# Exploring an antibody interface with ammonia monooxygenase

Our target is ammonia monooxygenase from Gammaproteobacteria, possibly a single domain of it: MAKVEKLRGNSIKHETFIVECPGCKTLHQIWTTGPVKWSFNGDYERPTFSPSLFVNPDGSNPTVPKCHSFIRNGIWEFLSDCTHELAGQKVPMIEVE

We start from this antibody Fv, with each chain numbered sequentially: VH: EVQLVESGGGLVQPKGSLKLSCAASGFWFRYMYMNWVRQAPGKGLEWVARIKDKQNGYVTYYADSVKDRFTISRDDSQSMLYLQMNNLKTEDTAMYYCVRTNKEYWGQGTSVTVSS VL: DIQMTQSPASLSASVGETVTITCRASGNIDNDLAWFQQKQGKSPQLLVYNADILDDGVPSRFSGSGSGTQYSLKINSLQPEDFGSYYCQHDDNGSLTFGGGTKLEIK

Computed backbone of the complex, before any changes:
């Protein structure tokens, strides 16, 4: 089952994928085109995105955790500097409902 | 495969009520804005209502033509969207579509006919 | 609220011709504009979003352009399957606004 969705529609200016983060309990957007971009292995069931993802890296948004991770072969690899409960853990990515 | 399947349409008399449903699958429904859009026979598209996701407070918006008569709601645990339609008028006759919009998908529609 | 004025309301053209449909917004919409095709008896289908991005699977003879308040959908080398109705749409994060539609008839 797929673990990412490619987005379409208004407000999508760059090729964009979404994933559900079990640590932040929300969706993260990942761009594969544009001035800031990630590479994607094209595998919707075992996705790899490179380099790491770093959401809210300076903590300036108090409504979300800091979330620093790798996505490799369909696995979240959360780094220890995350401020959510999965810090330092590896967990399977959540399938599209 | 994103799917949106509407149901609950039918024939109803003026001043009557009807509740439409939309079953969603193939996407994370609970994070998406959902809408109803209608199209009267031979006419253009008219937006009816929107409900935002939980993170945005489930805020609702309505077209002036339906305000205070229609109520949009959602059940994220069952991935269902609803439209409660009260005090129906002949001008509410249309095909009603379930639409995901903060990223775009449309259902096939359910027909509502209001006539005496 | 933003109003969308779409023109023409109807259009007849022959197979192989090029046609252009326009949509004017009452204020700047920053390319937050989509184009839909609706064939008779079917739900609308997305063609173009963000003013100029073709949805996956849409033939390259379709293209969108424009900025600010003026937007266009161009169909090169019309095919028989292109007849139907076309709508522009703007989403202001609260409500949706549709243009009045263009009925394209093939001669």
């Amino acid at each position: 089952m797929a673990k990412v969705e490619k987005l379409r529609g208004n407000s999508i200016k760059h090729e964009t994928f979404i994933v559900e983060c079990p640590g932040c309990k929300t969706l993260h957007q990942i761009w594969t085109t544009g001035p800031v971009k990630w590479s994607f292995n094209g595998d919707y069931e075992r996705p790899t995105f490179s380099p790491s993802l770093f959401v809210n890296p300076d903590g300036s948004n108090p409504t979300v955790p800091k979330c620093h991770s790798f996505i490799r072969n369909g696995i979240w690899e959360f780094l220890s500097d995350c401020t959510h409960e999965l810090a330092g853990q590896k967990v399977p990515m959540i399938e599209v409902e | 495969e994103v799917q949106l399947v509407e149901s609950g349409g039918g024939l109803v008399q003026p001043k009557g009520s009807l509740k439409l449903s939309c079953a969603a699958s193939g996407f994370w429904f609970r994070y998406m804005y959902m809408n109803w859009v209608r199209q009267a026979p031979g006419k253009g598209l008219e937006w009816v209502a929107r409900i935002k996701d939980k993170q945005n407070g489930y805020v609702t918006y309505y077209a002036d033509s339906v305000k205070d008569r229609f109520t949009i709601s959602r059940d994220d645990s069952q991935s269902m969207l609803y439209l409660q339609m009260n005090n129906l008028k002949t001008e509410d006759t249309a095909m009603y579509y379930c639409v995901r919009t903060n990223k775009e998908y449309w259902g096939q529609g359910t027909s509502v006919t209001v006539s005496s | 609220d933003i109003q969308m004025t779409q023109s023409p309301a109807s259009l007849s053209a022959s197979v192989g011709e090029t046609v252009t449909i326009t949509c004017r917004a009452s204020g700047n919409i920053d390319n937050d504009l989509a184009w839909f095709q609706q064939k008779q008896g079917k739900s609308p289908q997305l063609l173009v979003y963000n003013a100029d991005i073709l949805d996956d699977g849409v033939p390259s003879r379709f293209s969108g352009s424009g900025s600010g308040t003026q937007y266009s959908l161009k169909i090169n080398s019309l095919q028989p399957e292109d007849f139907g109705s076309y709508y522009c749409q703007h989403d202001d994060n609260g409500s949706l606004t549709f243009g009045g539609g263009t009925k394209l008839e093939i001669k």

Every structure and binding effect we discuss is a computed prediction, and nothing has been measured.

## 1. Heavy N102Y

Carrying heavy N102Y, the binder forms a far weaker predicted interaction than the starting sequence, our first working design. This CDR-H3 asparagine has no steady target contact, and with tyrosine the model cannot place the antibody confidently. The contacts therefore leave the loss unexplained, and we keep the starting sequence.

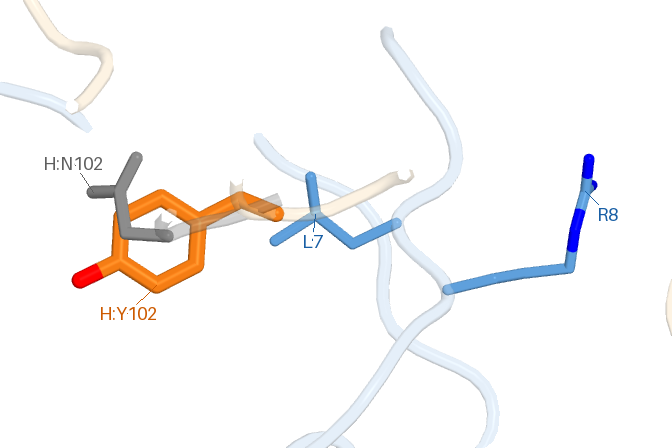
Heavy N102Y is shown with the old side chain in gray, the new one in orange, and target L7 and R8 in blue. The close-ups each come from a single predicted structure, whose polar contacts are dashed; the text follows the consensus of the predictions, so the two can differ.

## 2. Heavy N102Y, light D32N and light N93D

By the model's reckoning, the variant combining heavy N102Y, light D32N and light N93D is a much weaker binder than the working design. Light D32, in CDR-L1, only grazes target N10 and S11, while light N93, in CDR-L3, makes no lasting contact. No reliable pose emerges. The additions fail to rescue heavy N102Y, though we cannot judge either separately.

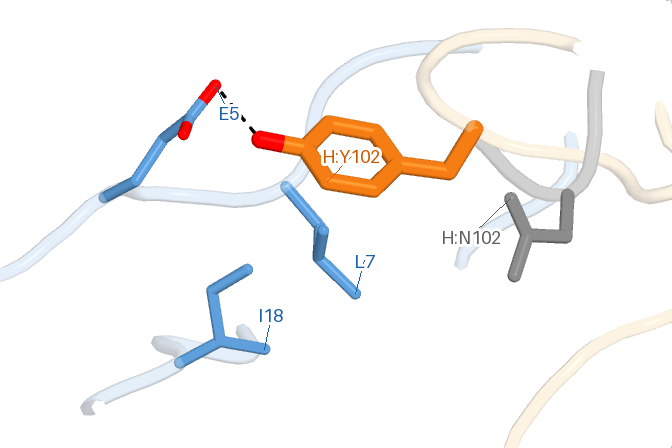
Heavy N102Y appears with target E5, L7 and I18.

## 3. Light D91K

With light D91K, predicted affinity drops sharply below the working design's. The aspartate, in CDR-L3, just brushes target N10, and the variant has no dependable pose. So faint a contact hardly explains the result, although reversing the charge might disturb the neighboring loops.

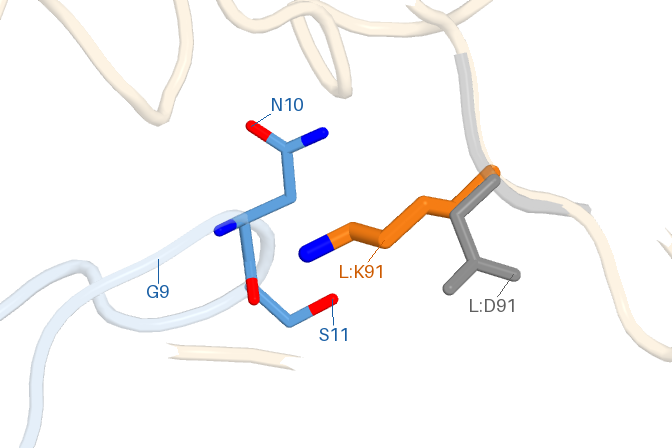
Light D91K is laid onto the earlier pose beside target G9, N10 and S11.

## 4. Light L33R

The expected effect of light L33R on affinity is strongly detrimental. In the working design, this CDR-L1 leucine hydrogen-bonds to target N10 through its backbone. Arginine has the same backbone atoms, yet the complex becomes uncertain. Perhaps the leucine side chain supports the loop and so positions that bond.

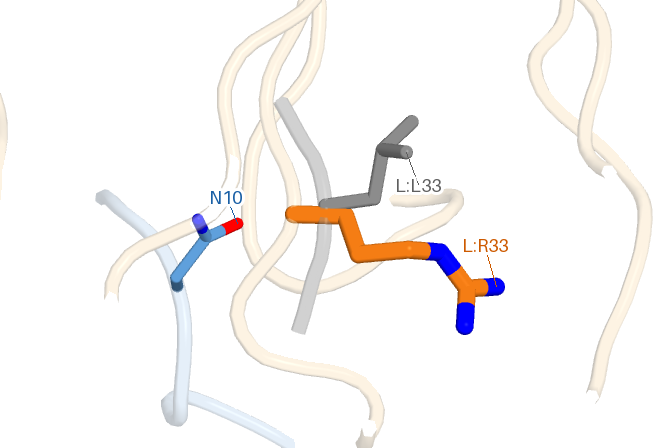
Light L33R is overlaid on the earlier pose next to target N10.

## 5. Heavy Q55F

Next to the working design, the heavy Q55F variant is predicted to bind far worse. The glutamine, in CDR-H2, makes only glancing contact with target T26. You might expect an aromatic ring to add packing there, but we get no trustworthy pose, and the contacts do not tell us why.

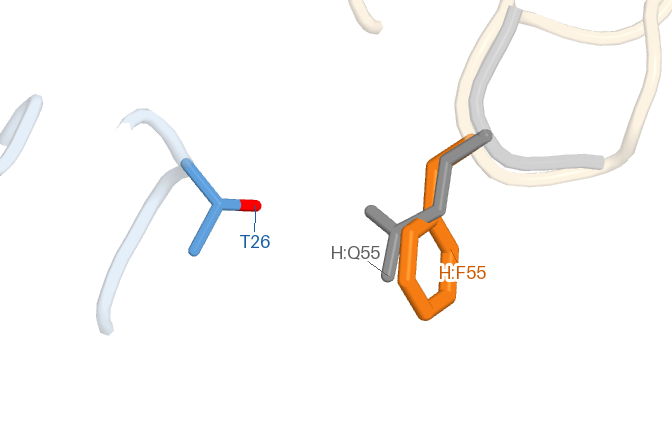
Heavy Q55F is placed on the earlier pose near target T26.

## 6. Heavy Y105D

Carrying heavy Y105D, the binder forms a modelled interaction that roughly matches the working design's. The CDR-H3 tyrosine rests against target R8, whereas aspartate forms a salt bridge with it. Meanwhile, the backbone of heavy E104 loses its hydrogen bond to that arginine. Gains and losses seem to cancel, and we keep the tyrosine.

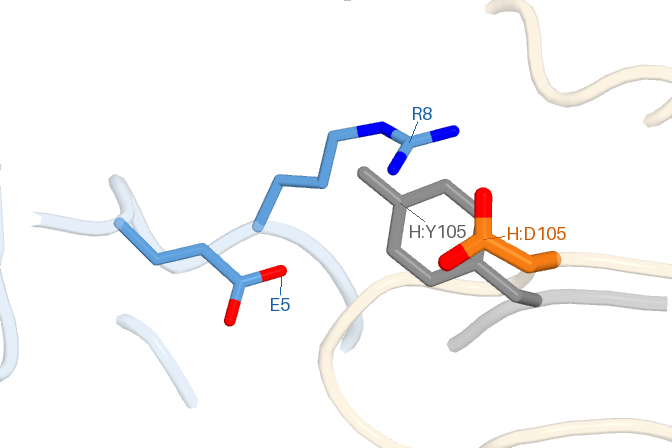
Heavy Y105D is shown with target E5 and R8.

## 7. Light A34T

By the model's reckoning, light A34T makes a far weaker binder than the working design. This CDR-L1 alanine lies just within reach of target N10, and the threonine variant cannot be positioned with confidence. Threonine adds a branch close to the backbone, so crowding is one possible cause.

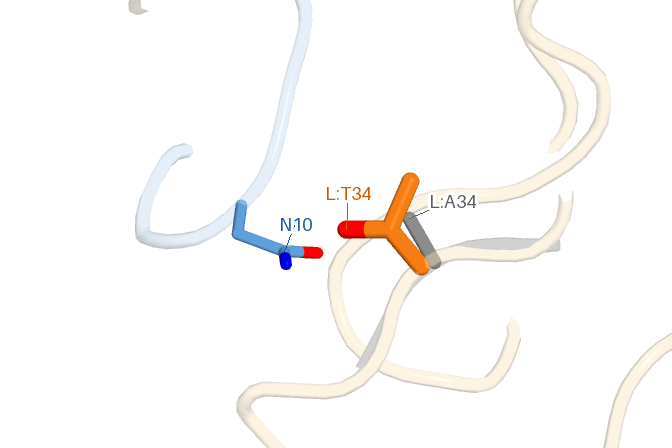
Light A34T is superimposed on the earlier pose beside target N10.

## 8. Heavy M32F, heavy N102Y and light D32N

With heavy M32F, heavy N102Y and light D32N together, computed affinity falls far below the working design's. Heavy M32, in CDR-H1, skims target E5, I18 and L27, and the other two positions have little or no target contact. Without a convincing pose, and with heavy N102Y already costly alone in this background, we learn little about the phenylalanine.

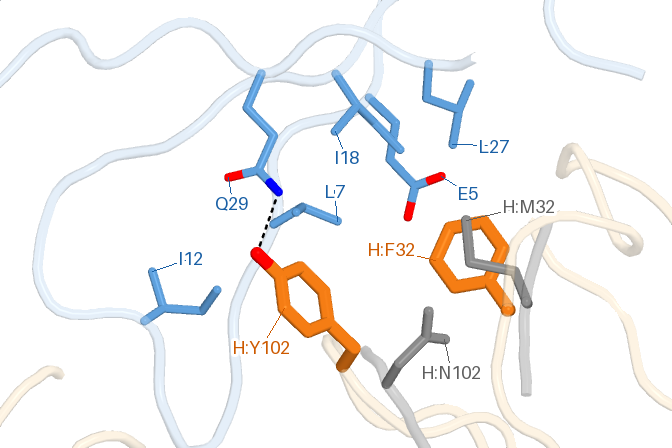
Heavy M32F and N102Y appear among target E5, L7, I12, I18, L27 and Q29.

## 9. Heavy F27L, light N50Q and light D56N

The joint effect of heavy F27L, light N50Q and light D56N on predicted affinity is severely detrimental. In the working design, heavy F27 of CDR-H1 lightly touches target E5, V96 and E97. In CDR-L2, light N50 hydrogen-bonds with target N10 and the I12 backbone and leans on K13, while light D56 pairs with target K6. The variant has no secure pose, and any of the substitutions could be responsible.

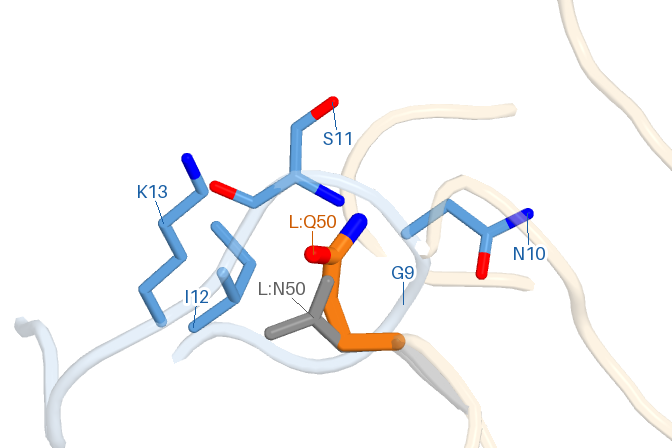
Light N50Q is laid onto the earlier pose along target G9 through K13.

## 10. Light L33N

Next to the working design, the light L33N variant is expected to bind much worse. Once more, we go from a backbone hydrogen bond with target N10 to an uncertain complex. Both a long, charged replacement and a compact, neutral one fare badly, which suggests that leucine's hydrophobic character matters here.

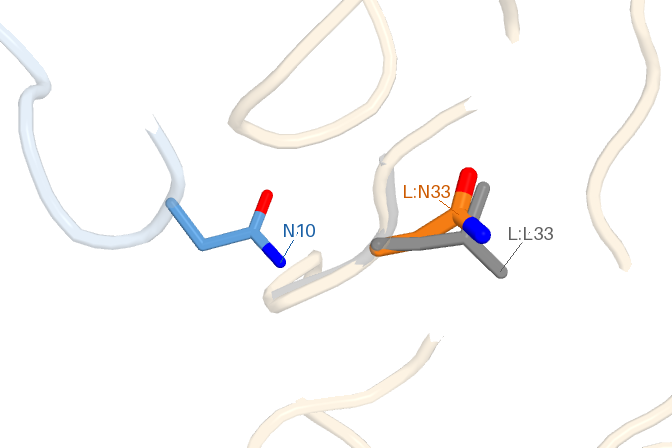
Light L33N is overlaid on the earlier pose with target N10.

## 11. Light D56N

Carrying light D56N alone, the binder forms a far weaker computed interaction than the working design. Aspartate makes a salt bridge with target K6. Asparagine preserves nearly the same shape but removes the charge, and no confident arrangement emerges. We can reasonably infer that the charge matters. Our working design is still the starting sequence.

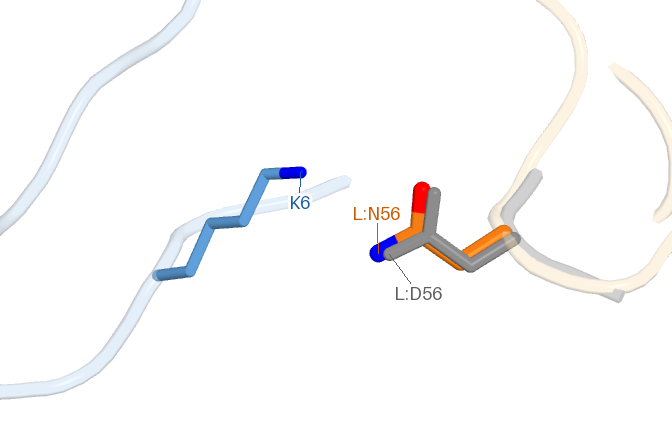
Light D56N is placed on the earlier pose beside target K6.

## 12. Heavy K103L

By the model's reckoning, the heavy K103L variant is a far stronger binder than the working design. The CDR-H3 lysine lies against target L7, yet the leucine has no steady target contact at all.

Notice what happens next door. Heavy N102 now hydrogen-bonds to the backbone of target R8 and N10 and settles against G9. Heavy Y105 and light L46 lose their packing with target R8, and light L33 loses its bond to target N10. Leucine may act indirectly, letting the loop sit better along the target's backbone. We carry heavy K103L forward.

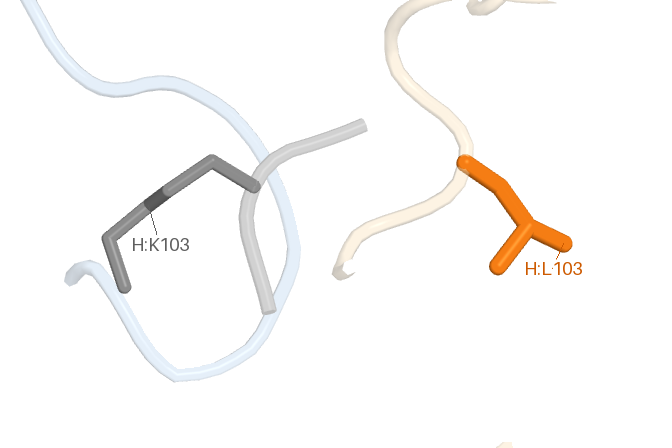
Heavy K103L is shown with the old binder laid onto the new pose and no target residue close enough to draw.

## 13. Heavy N102L

With heavy N102L, predicted affinity goes down from that of our new working design. Leucine keeps the contact with target G9 and reaches I12, and light N50 gains packing against target N10. But leucine's side chain cannot make asparagine's hydrogen bonds to the target backbone. The added packing apparently fails to repay that loss, so asparagine stays.

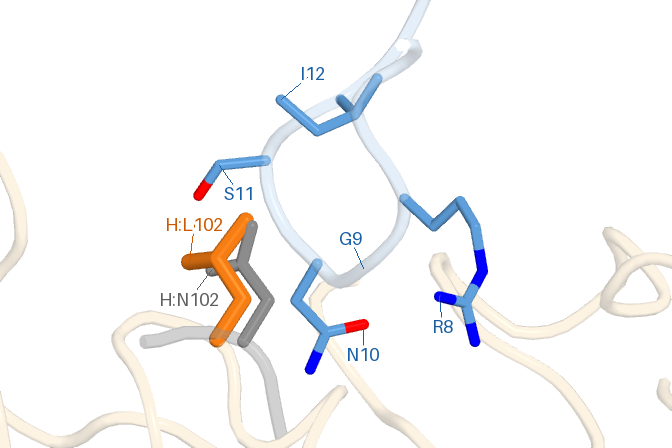
Heavy N102L appears alongside target R8 through I12.

## 14. Heavy F27H, W28K and R100Y

The expected effect of heavy F27H, W28K and R100Y on affinity is heavily detrimental. In the working design, heavy F27 is a marginal contact, but its CDR-H1 neighbor W28 nestles against target I18, V19, E20, L27, E95 and V96. Heavy R100, in CDR-H3, forms a salt bridge with target E5. The variant yields no reliable pose, and we cannot divide the blame.

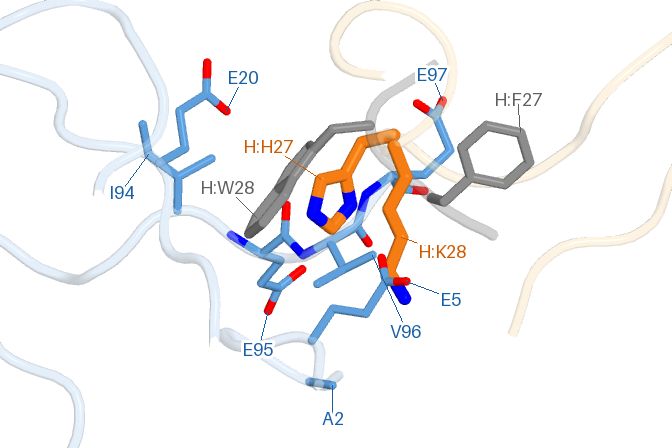
Heavy W28K and F27H are laid onto the earlier pose near target E5, E20 and I94 through E97.

## 15. Heavy W28K

Next to the working design, the variant with only heavy W28K is predicted to bind far worse. Besides its broad packing, the tryptophan hydrogen-bonds to target E20 and the backbone of E95. Lysine might seem suited to those acidic neighbors, but the model finds no convincing fit. A flexible, charged chain probably cannot replace the large, flat ring.

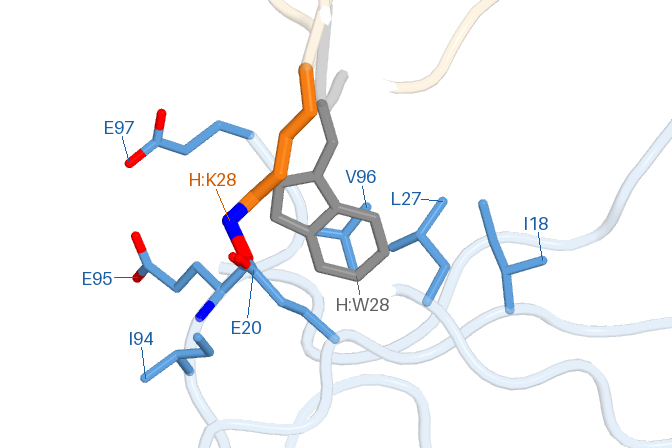
Heavy W28K is shown among target I18, E20, L27 and I94 through E97.

## 16. Heavy M32F, heavy N102Y and light N31D

Carrying heavy M32F, heavy N102Y and light N31D, the binder forms a stronger predicted interaction than the working design. Where methionine only skims the surface, heavy F32 presses against target L7 and I18. Heavy Y102 gives up asparagine's hydrogen bonds and lies against target G9 and I12. Light position 31, in CDR-L1, has no steady contact before or after. Elsewhere, light N50 gains packing with target N10, and heavy E104 loses its packing with target R8.

We carry all three forward without crediting any one. Remember that both heavy substitutions appear in variant 8, which fares badly. The difference could come from heavy L103, from the different light substitution, or from both.

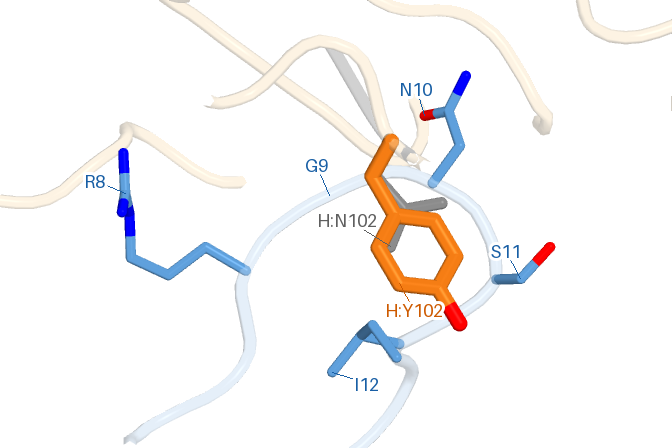
Heavy N102Y is shown along target R8 through I12.

## 17. Heavy F32L

By the model's reckoning, heavy F32L makes a weaker binder than the updated working design. Leucine loses the packing against target L7 and I18 and merely grazes L27. Heavy W28 and Y31 pick up contacts with target K3 and K25, respectively, apparently without making up the difference. The larger ring seems better able to reach this hydrophobic patch, so we keep phenylalanine.

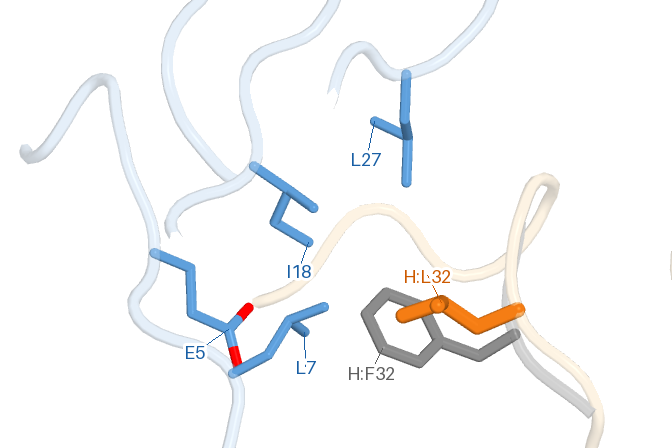
Heavy F32L appears with target E5, L7, I18 and L27.

## What this target wants from a binder

Our best design carries heavy M32F, N102Y and K103L with light N31D. It is predicted to bind far better than the start, and its interface is modelled with confidence.

Here is its sequence: VH: EVQLVESGGGLVQPKGSLKLSCAASGFWFRYFYMNWVRQAPGKGLEWVARIKDKQNGYVTYYADSVKDRFTISRDDSQSMLYLQMNNLKTEDTAMYYCVRTYLEYWGQGTSVTVSS VL: DIQMTQSPASLSASVGETVTITCRASGNIDDDLAWFQQKQGKSPQLLVYNADILDDGVPSRFSGSGSGTQYSLKINSLQPEDFGSYYCQHDDNGSLTFGGGTKLEIK

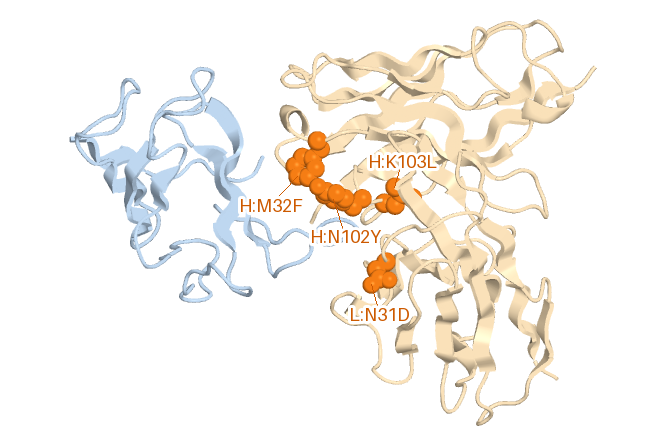
The whole final complex shows the target in pale blue, the binder in pale orange, and side chains that differ from the start as orange spheres.

On the heavy chain, the predictions favor an aromatic CDR-H1. Heavy W28 spans the target's I18 to E20 strand and its C-terminal tail, heavy Y31 meets target E20, T26 and L27, and heavy F32 covers target L7 and I18. Arginines complement the nearby acids, with heavy R30 pairing with target E20 and E97, and heavy R100 with target E5, though neither is tested alone.

Along the target's K6 to K13 loop, they favor acidic and hydrogen-bonding partners. Light D56 and D55 pair with target K6 and R8, respectively, light D32 bonds to target N10, and light N50 bonds along target N10 to K13. Light Y49 and heavy Y102 add aromatic packing. Leucine is preferred over lysine at heavy 103, apparently for an indirect reason, while heavy 105 accepts tyrosine or aspartate in the starting background.

The predictions argue against lysine at heavy 28, leucine at heavy 32 or 102, neutralizing light D56, and polar replacements for light L33. They also urge care at the margins, where light A34T, light D91K and heavy Q55F are all costly. And they favor judging a substitution in context: heavy N102Y is harmful alone in the starting sequence, yet belongs to our best predicted binder.